Fitting a nanobody to a cold shock domain

The surface this nanobody covers is a patch of beta sheet with exposed aromatic rings, bordered by loops rich in charged residues. It belongs to a cold shock domain-containing protein from Piscirickettsiaceae. Every structure and binding outcome here is a computer prediction, and none has been measured.

The target: MKNMKFQGKVLNWNDEKGFGFVEPNGGGKRAFVHIKAFKPRSRRPVNGEIIVYELVQDNNNRYKAENIQFARDARHLKKRSQAKKRQSLG

The starting nanobody: EVQLVESGGGLVQPGGSLRLSCTASGMTFNIIGMGWYRQAPGNQRELAATILLFGDITYADSVKGRFTISRDKNTVYLQMNSLKPEDTAVYYCHLDRDTGSTPDPDYWGQGTQVTVSS

A model of the two together, with the target as the first chain:
Amino acid sequence: MKNMKFQGKVLNWNDEKGFGFVEPNGGGKRAFVHIKAFKPRSRRPVNGEIIVYELVQDNNNRYKAENIQFARDARHLKKRSQAKKRQSLG
Amino acid sequence: EVQLVESGGGLVQPGGSLRLSCTASGMTFNIIGMGWYRQAPGNQRELAATILLFGDITYADSVKGRFTISRDKNTVYLQMNSLKPEDTAVYYCHLDRDTGSTPDPDYWGQGTQVTVSS
């Protein structure tokens, strides 16, 4: 299954209710973000923080972010993957 | 504009039950969540329960296991069981709406009184 990855900025974070939104980099439809969708969950989100996520659309054309990572963690994983690929090909 | 109309409050004995309802009207598309806050005299308004766009629910610790929130379209319900005197408060319906703003707008009902007294 091909899962598109998006990157965007957290906004309107409501810590009491555990939700906010992500505004995609470069524009586009903002998506609902819930704290339970973070994987792994390393810290609470704050406004302005950059996240990487998959976009899910429901029957009412509403968008939700899923499998969310903080961009710092996702960048680390990408660097590790690129290093592994270069080492393997050798 | 969104209007919220609460109903279902009243006087009940300790251990009793009440069911609150709140219906949203007006510009009610793109609702992020609906829920209930409560305020006892002399206290700050506090979250009791909220249900969000994709079904995630939050309860205050003080009401967990006794209150159940649910939503059907533009109406949110709060089933309150095993009521205690400390649940006495004005209960306010609250709605968060996704308008793309920072912050997004929210709306309050006028409140419905719940009194738990022998």

Residues are numbered sequentially along each chain, with no antibody numbering scheme. At the start, the binder's I32, L52, L53 and F54 cover the target's phenylalanines F19, F21 and F32. Its framework and CDR3 surround target K17, and CDR3 also reaches target N12 and R30. Each round makes one or more substitutions in the baseline, the best design so far.

Round 1. In terms of predicted binding, D104S is a large step backward from the baseline. The CDR3 aspartate forms a hydrogen bond with target N12 and a salt bridge with target R30. Serine is shorter and uncharged, and the variant has no reliable pose, suggesting that the loop depends on these links at this stage.

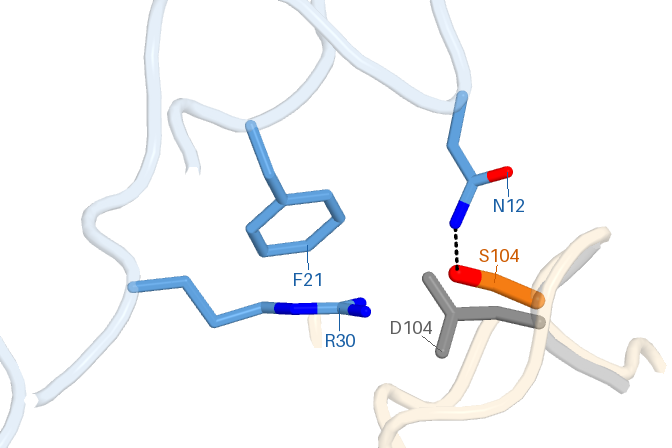
D104S beside target N12, F21 and R30, with the old side chain gray, the new one orange and target residues blue. These views use one predicted model apiece and draw its polar contacts as dashes; the description keeps to bonds found in a majority of the models.

Round 2. Modelled binding under D56S+T102S is severely impaired. In CDR2, D56 rests against target H34, while T102 in CDR3 only grazes target L11 and N12. The variant cannot be placed confidently. D56 has more contact to lose, but the two effects cannot be separated.

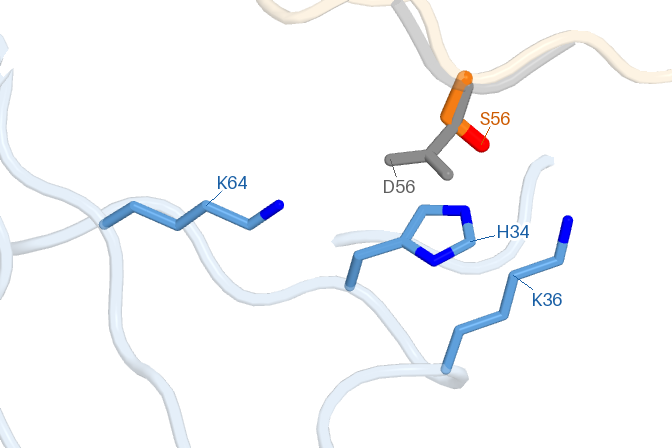
D56S near target H34, K36 and K64, with the variant laid onto the earlier design's pose.

Round 3. Consider T58V, which is predicted to improve binding. This CDR2 threonine only brushes target E16 and K17. Valine, similar in size but with a methyl in place of the hydroxyl, settles against K17, plausibly along the lysine's hydrocarbon stem. Although binder I32 loses touch with target F32, the variant becomes the baseline.

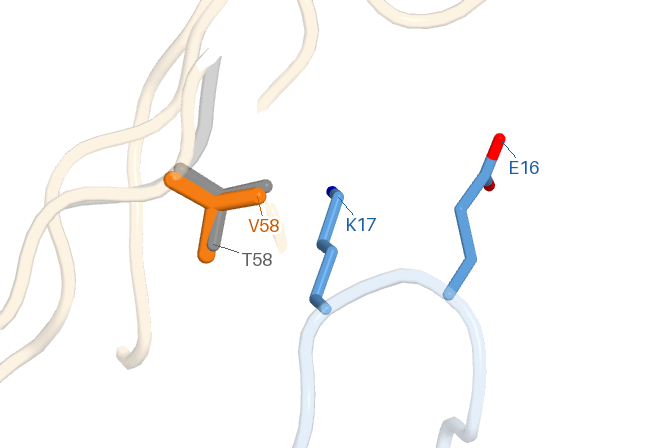
T58V beside target E16 and K17.

Round 4. The T102G+P103R variant's predicted affinity sinks far below the baseline. Both CDR3 residues lie lightly against target N12, and T102 also skims L11. Such faint contacts hardly explain why no dependable pose emerges. Adding glycine while removing proline may loosen the loop, and arginine brings positive charge toward a target already rich in it.

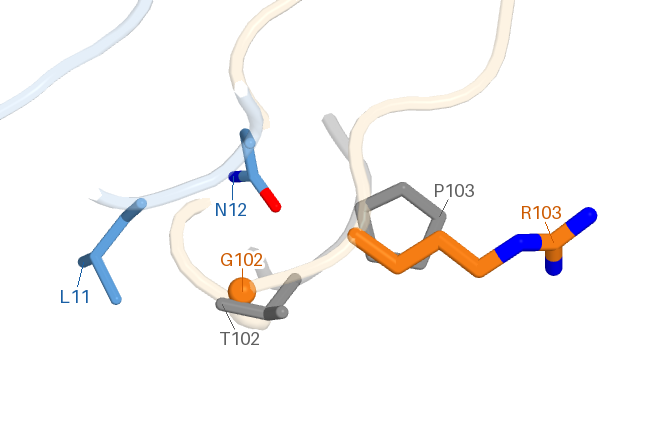
T102G+P103R near target L11 and N12.

Round 5. The complex bearing D98S is predicted to be much looser than the baseline's. In CDR3, D98 leans on target F21 and pairs with target R30. Serine loses the salt bridge and keeps only a glancing contact with the ring, apparently with nothing to compensate.

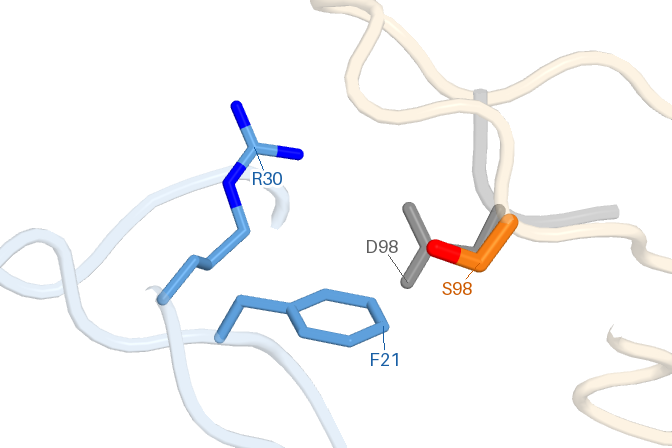
D98S beside target F21 and R30.

Round 6. In terms of predicted binding, D56Y+D98S+S101G is an improvement, and it becomes the baseline. D56 touches target H34 and, in the outgoing baseline, pairs with K64. Tyrosine gives up that salt bridge but spreads across target F32, H34 and K36, while binder I57 gains a backbone hydrogen bond to K36. Binder Y37 gains a hydrogen bond to target K17.

CDR3 changes its grip too. S98 sits against target F21, G101 retains the backbone hydrogen bond to N12, and the backbone bond to R30 passes from position 101 to G100. Neither position 98 nor D104 now forms a salt bridge with R30, and D104 also releases N12. D98S, so costly alone, is thus tolerated in this company, though no single substitution can claim the gain.

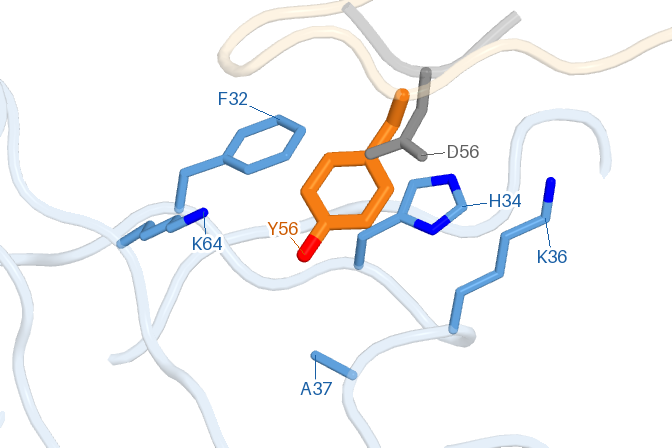
D56Y among target F32, H34, K36, A37 and K64.

Round 7. Predicted binding under F54Q+S98M+P103N is badly impaired, with no convincing pose. In CDR2, F54 nestles among target F32, D58, R62, Y63 and K64. In CDR3, S98 meets target F21 and P103 meets N12. Trading the ring for a polar amide is a plausible cause, but a bulkier residue at 98 and the loss of proline could also contribute.

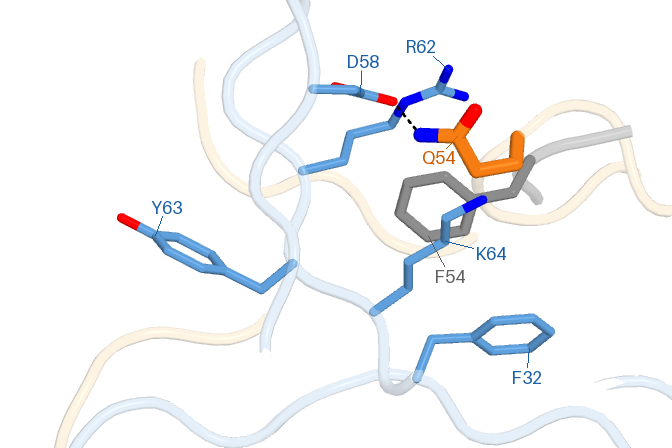
F54Q among target F32, D58, R62, Y63 and K64.

Round 8. Consider L52H+S98V, which is expected to worsen binding sharply. The CDR2 leucine lies across target F19 and F32, a greasy spot that may poorly accommodate histidine's polar nitrogens. Valine adds a branched side chain where S98 meets target F21. The variant finds no trustworthy pose, and either change could be responsible.

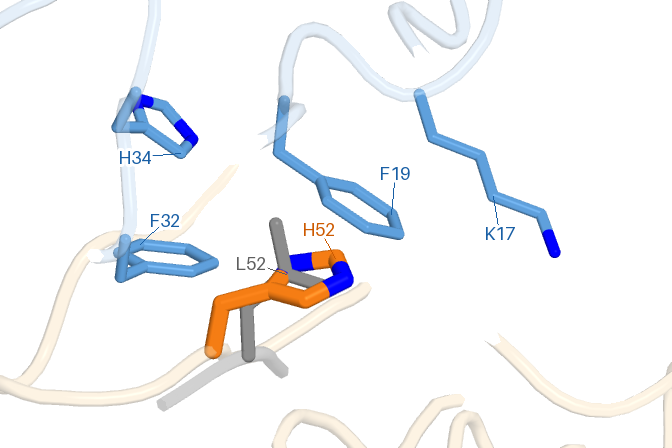
L52H near target K17, F19, F32 and H34.

Round 9. The Y56R+G100S variant's computed affinity falls far below the baseline, and its pose is uncertain. Arginine replaces the ring lying over target F32, H34 and K36 with a positive charge, which may be unwelcome near that lysine. Serine may also restrict the backbone shape that lets G100 hydrogen-bond to target R30.

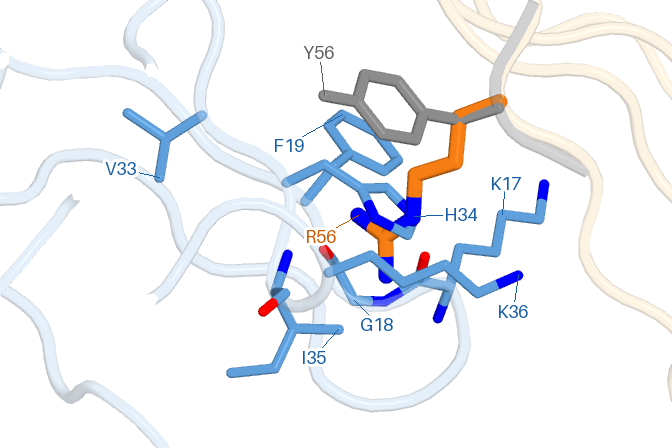
Y56R near target F19, H34 and K36, with the variant laid onto the earlier design's pose.

Round 10. The complex bearing Y56D+G101R+T102G is predicted to be far looser than the baseline's and has no settled arrangement. Restoring aspartate removes the tyrosine's broad cover of target F32, H34 and K36. Arginine crowds a position whose backbone bonds to target N12, and T102 has only slight contact with N12 and R30. Aspartate served at 56 in earlier baselines, so the altered CDR3 probably matters too.

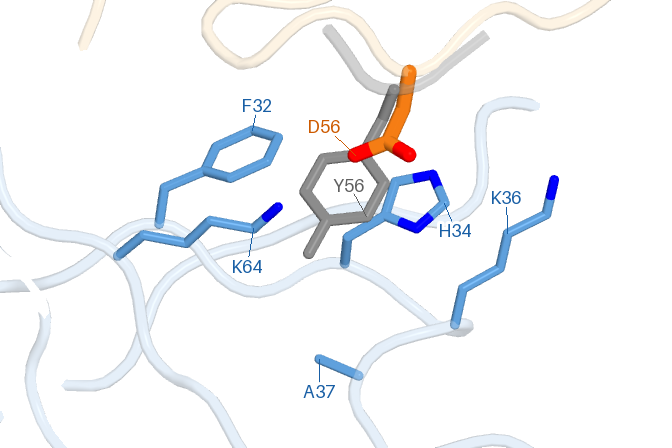
Y56D among target F32, H34, K36, A37 and K64.

Round 11. In terms of modelled binding, Y56E+G100S+G101S is a large step backward. Glutamate still touches target F32 and H34 and makes a salt bridge with K64, but both it and binder I57 lose hold of K36. The serines merely graze target R30, and the glycines' backbone bonds to R30 and N12 disappear. Binder Y37 loses its close fit against target E16, while D96 gains contact with F19. The new salt bridge apparently cannot cover these losses.

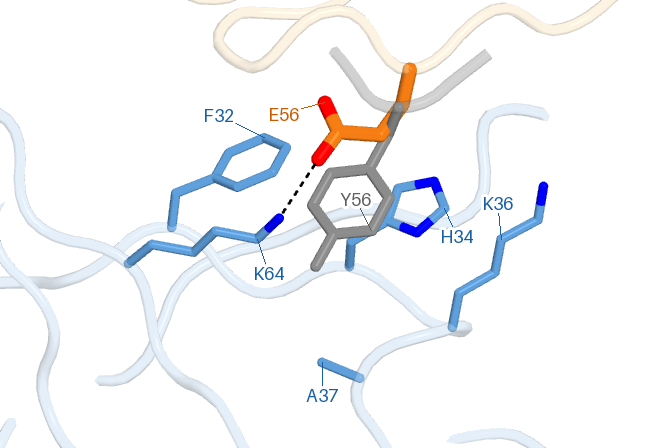
Y56E among target F32, H34, K36, A37 and K64.

Round 12. Predicted binding under D96L is heavily impaired. This CDR3 aspartate lies against target K17 and forms a salt bridge with it. Leucine contacts target F19 instead, and other links fall away: binder I57 to target K36, S98 to F21, and P103 to N12. The charge pair seems to hold the wider interface in place.

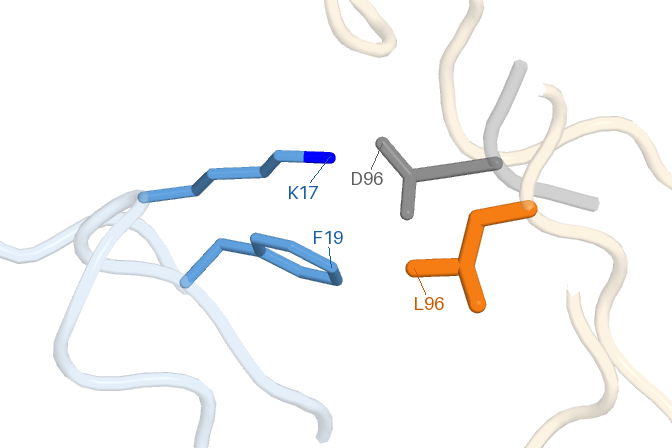
D96L beside target K17 and F19.

Round 13. Consider F54Y+D96F+G101S, which is predicted to weaken binding greatly and yields no credible pose. Tyrosine adds a hydroxyl to the ring enclosed by target F32, D58, R62, Y63 and K64, and serine replaces the glycine bonded to target N12. Phenylalanine at 96 cannot pair with target K17. That fits the D96L result, although the other substitutions may share the blame.

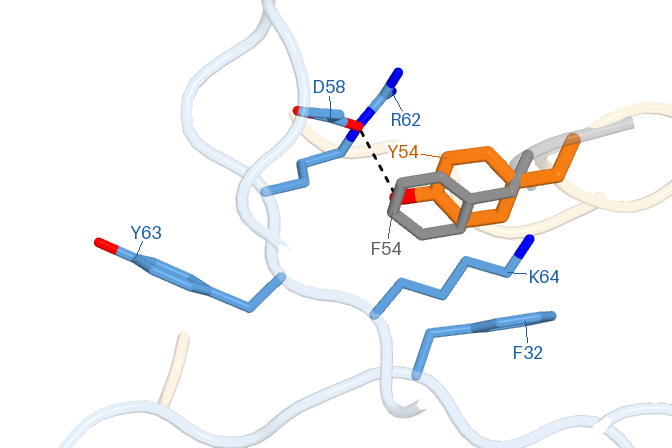
F54Y among target F32, D58, R62, Y63 and K64.

Round 14. The F54R variant's predicted affinity drops far below the baseline. The binder adopts a different pose, in which the arginine lies against target R75, a like charge. The original site includes target R62 and K64, so it probably suits a neutral ring better than another cation, despite the nearby D58.

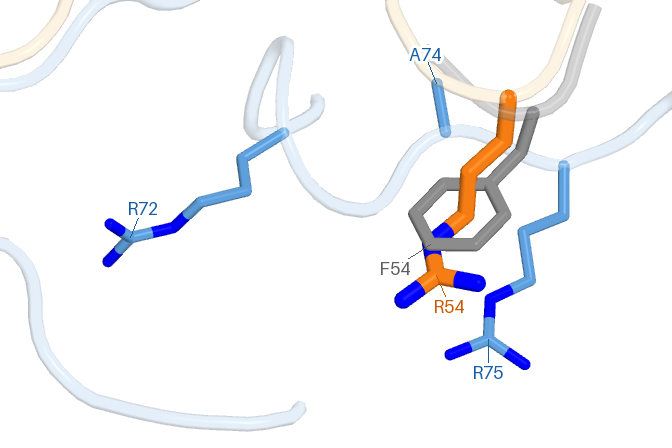
F54R near target R72, A74 and R75, with the old binder laid onto the new pose.

Round 15. The complex bearing D96Q+G101Y is predicted to be looser than the baseline's. Glutamine only skims target K17 and F19, losing the salt bridge. Tyrosine reaches target F21 and R30 but gives up the backbone bond to N12. Binder Y37, I57 and S98 also lose contacts with target E16, K36 and F21, respectively. The setback is milder than with D96L, though either substitution could account for that.

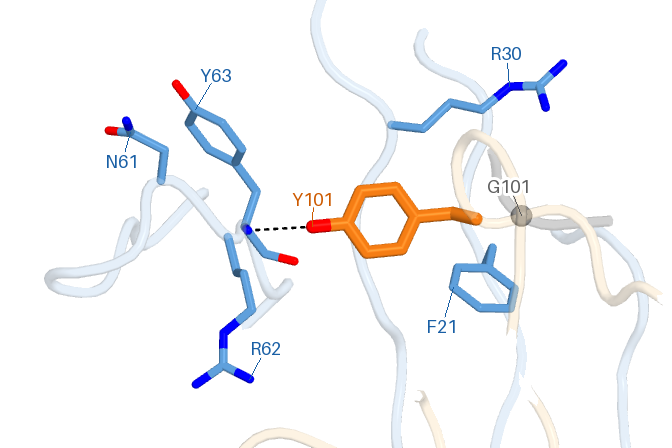
G101Y near target F21, R30, N61, R62 and Y63.

Round 16. In terms of computed binding, F54M is a major step backward, leaving no reliable pose. Methionine is hydrophobic, but it is flexible and lacks a flat face. Greasiness alone therefore seems insufficient among target F32, R62, Y63 and K64, where phenylalanine's shape probably counts.

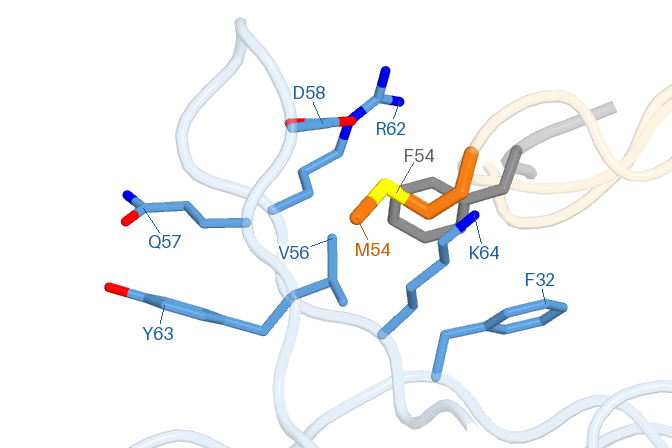
F54M near target F32, D58, R62, Y63 and K64.

Round 17. Modelled binding under Y56N is greatly impaired, and the binder cannot be confidently placed. Asparagine is probably too small to span target F32, H34 and K36 as tyrosine does, and it lacks aspartate's charge for pairing with K64. As a lone substitution, it shows how much this baseline relies on Y56.

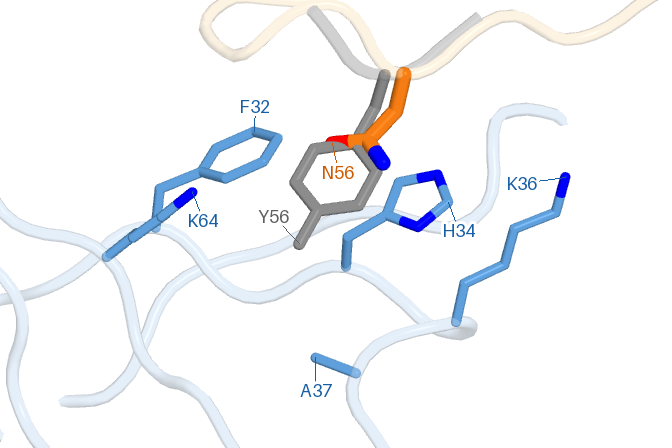
Y56N among target F32, H34, K36, A37 and K64.

Round 18. Consider T99I+D104L, which is predicted to improve binding and becomes the baseline. Neither CDR3 position touches the target consistently, before or after. Binder D96 gains contact with target F19, but the contacts do not really explain the gain, and a change in loop shape is only a guess. D104, so sensitive in round 1, has had no salt bridge to lose since round 6.

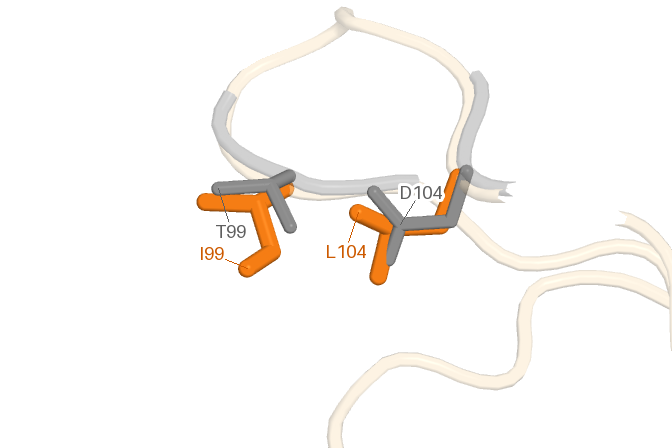
T99I+D104L, with no target residue close enough to be drawn.

The best design overall carries D56Y+T58V+D98S+T99I+S101G+D104L. It has a confidently modelled interface and is predicted to bind far better than the start.

Its sequence: EVQLVESGGGLVQPGGSLRLSCTASGMTFNIIGMGWYRQAPGNQRELAATILLFGYIVYADSVKGRFTISRDKNTVYLQMNSLKPEDTAVYYCHLDRSIGGTPLPDYWGQGTQVTVSS

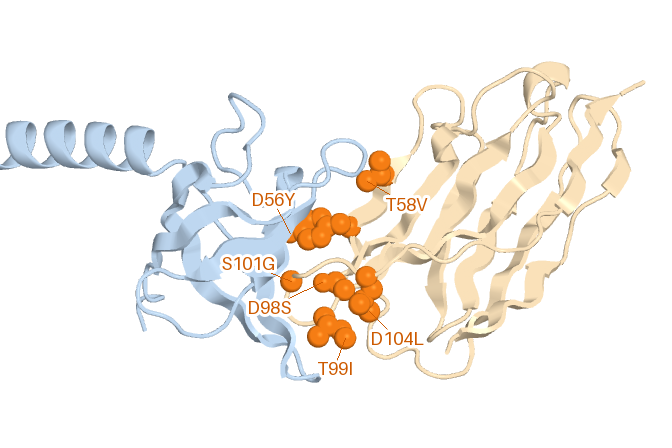
The final complex, with the target pale blue, the binder pale orange and the side chains that differ from the start as orange spheres.

The predictions favor a binder that covers the target's F19, F21 and F32 with hydrophobic side chains, here I32, L52 and L53, and extends that cover with rings. Phenylalanine at binder position 54 suits the site beside target Y63, and tyrosine at 56 spans target F32, H34 and K36. Target K17 is best served by an aspartate at 96 for its charge, hydrogen bonds from binder Y37 and H94, and a valine at 58 for nonpolar contact. Along CDR3, the favored arrangement has a small serine at 98 against target F21, with glycines at 100 and 101 offering backbone hydrogen bonds to target R30 and N12.

The predictions disfavor losing the ring at 54 or 56, neutralizing D96, and adding arginine near this lysine- and arginine-rich surface. They also caution against replacing the CDR3 glycines, though those were only changed alongside other positions. The aspartates at 98 and 104 appear expendable only once the loop has another way to hold target R30.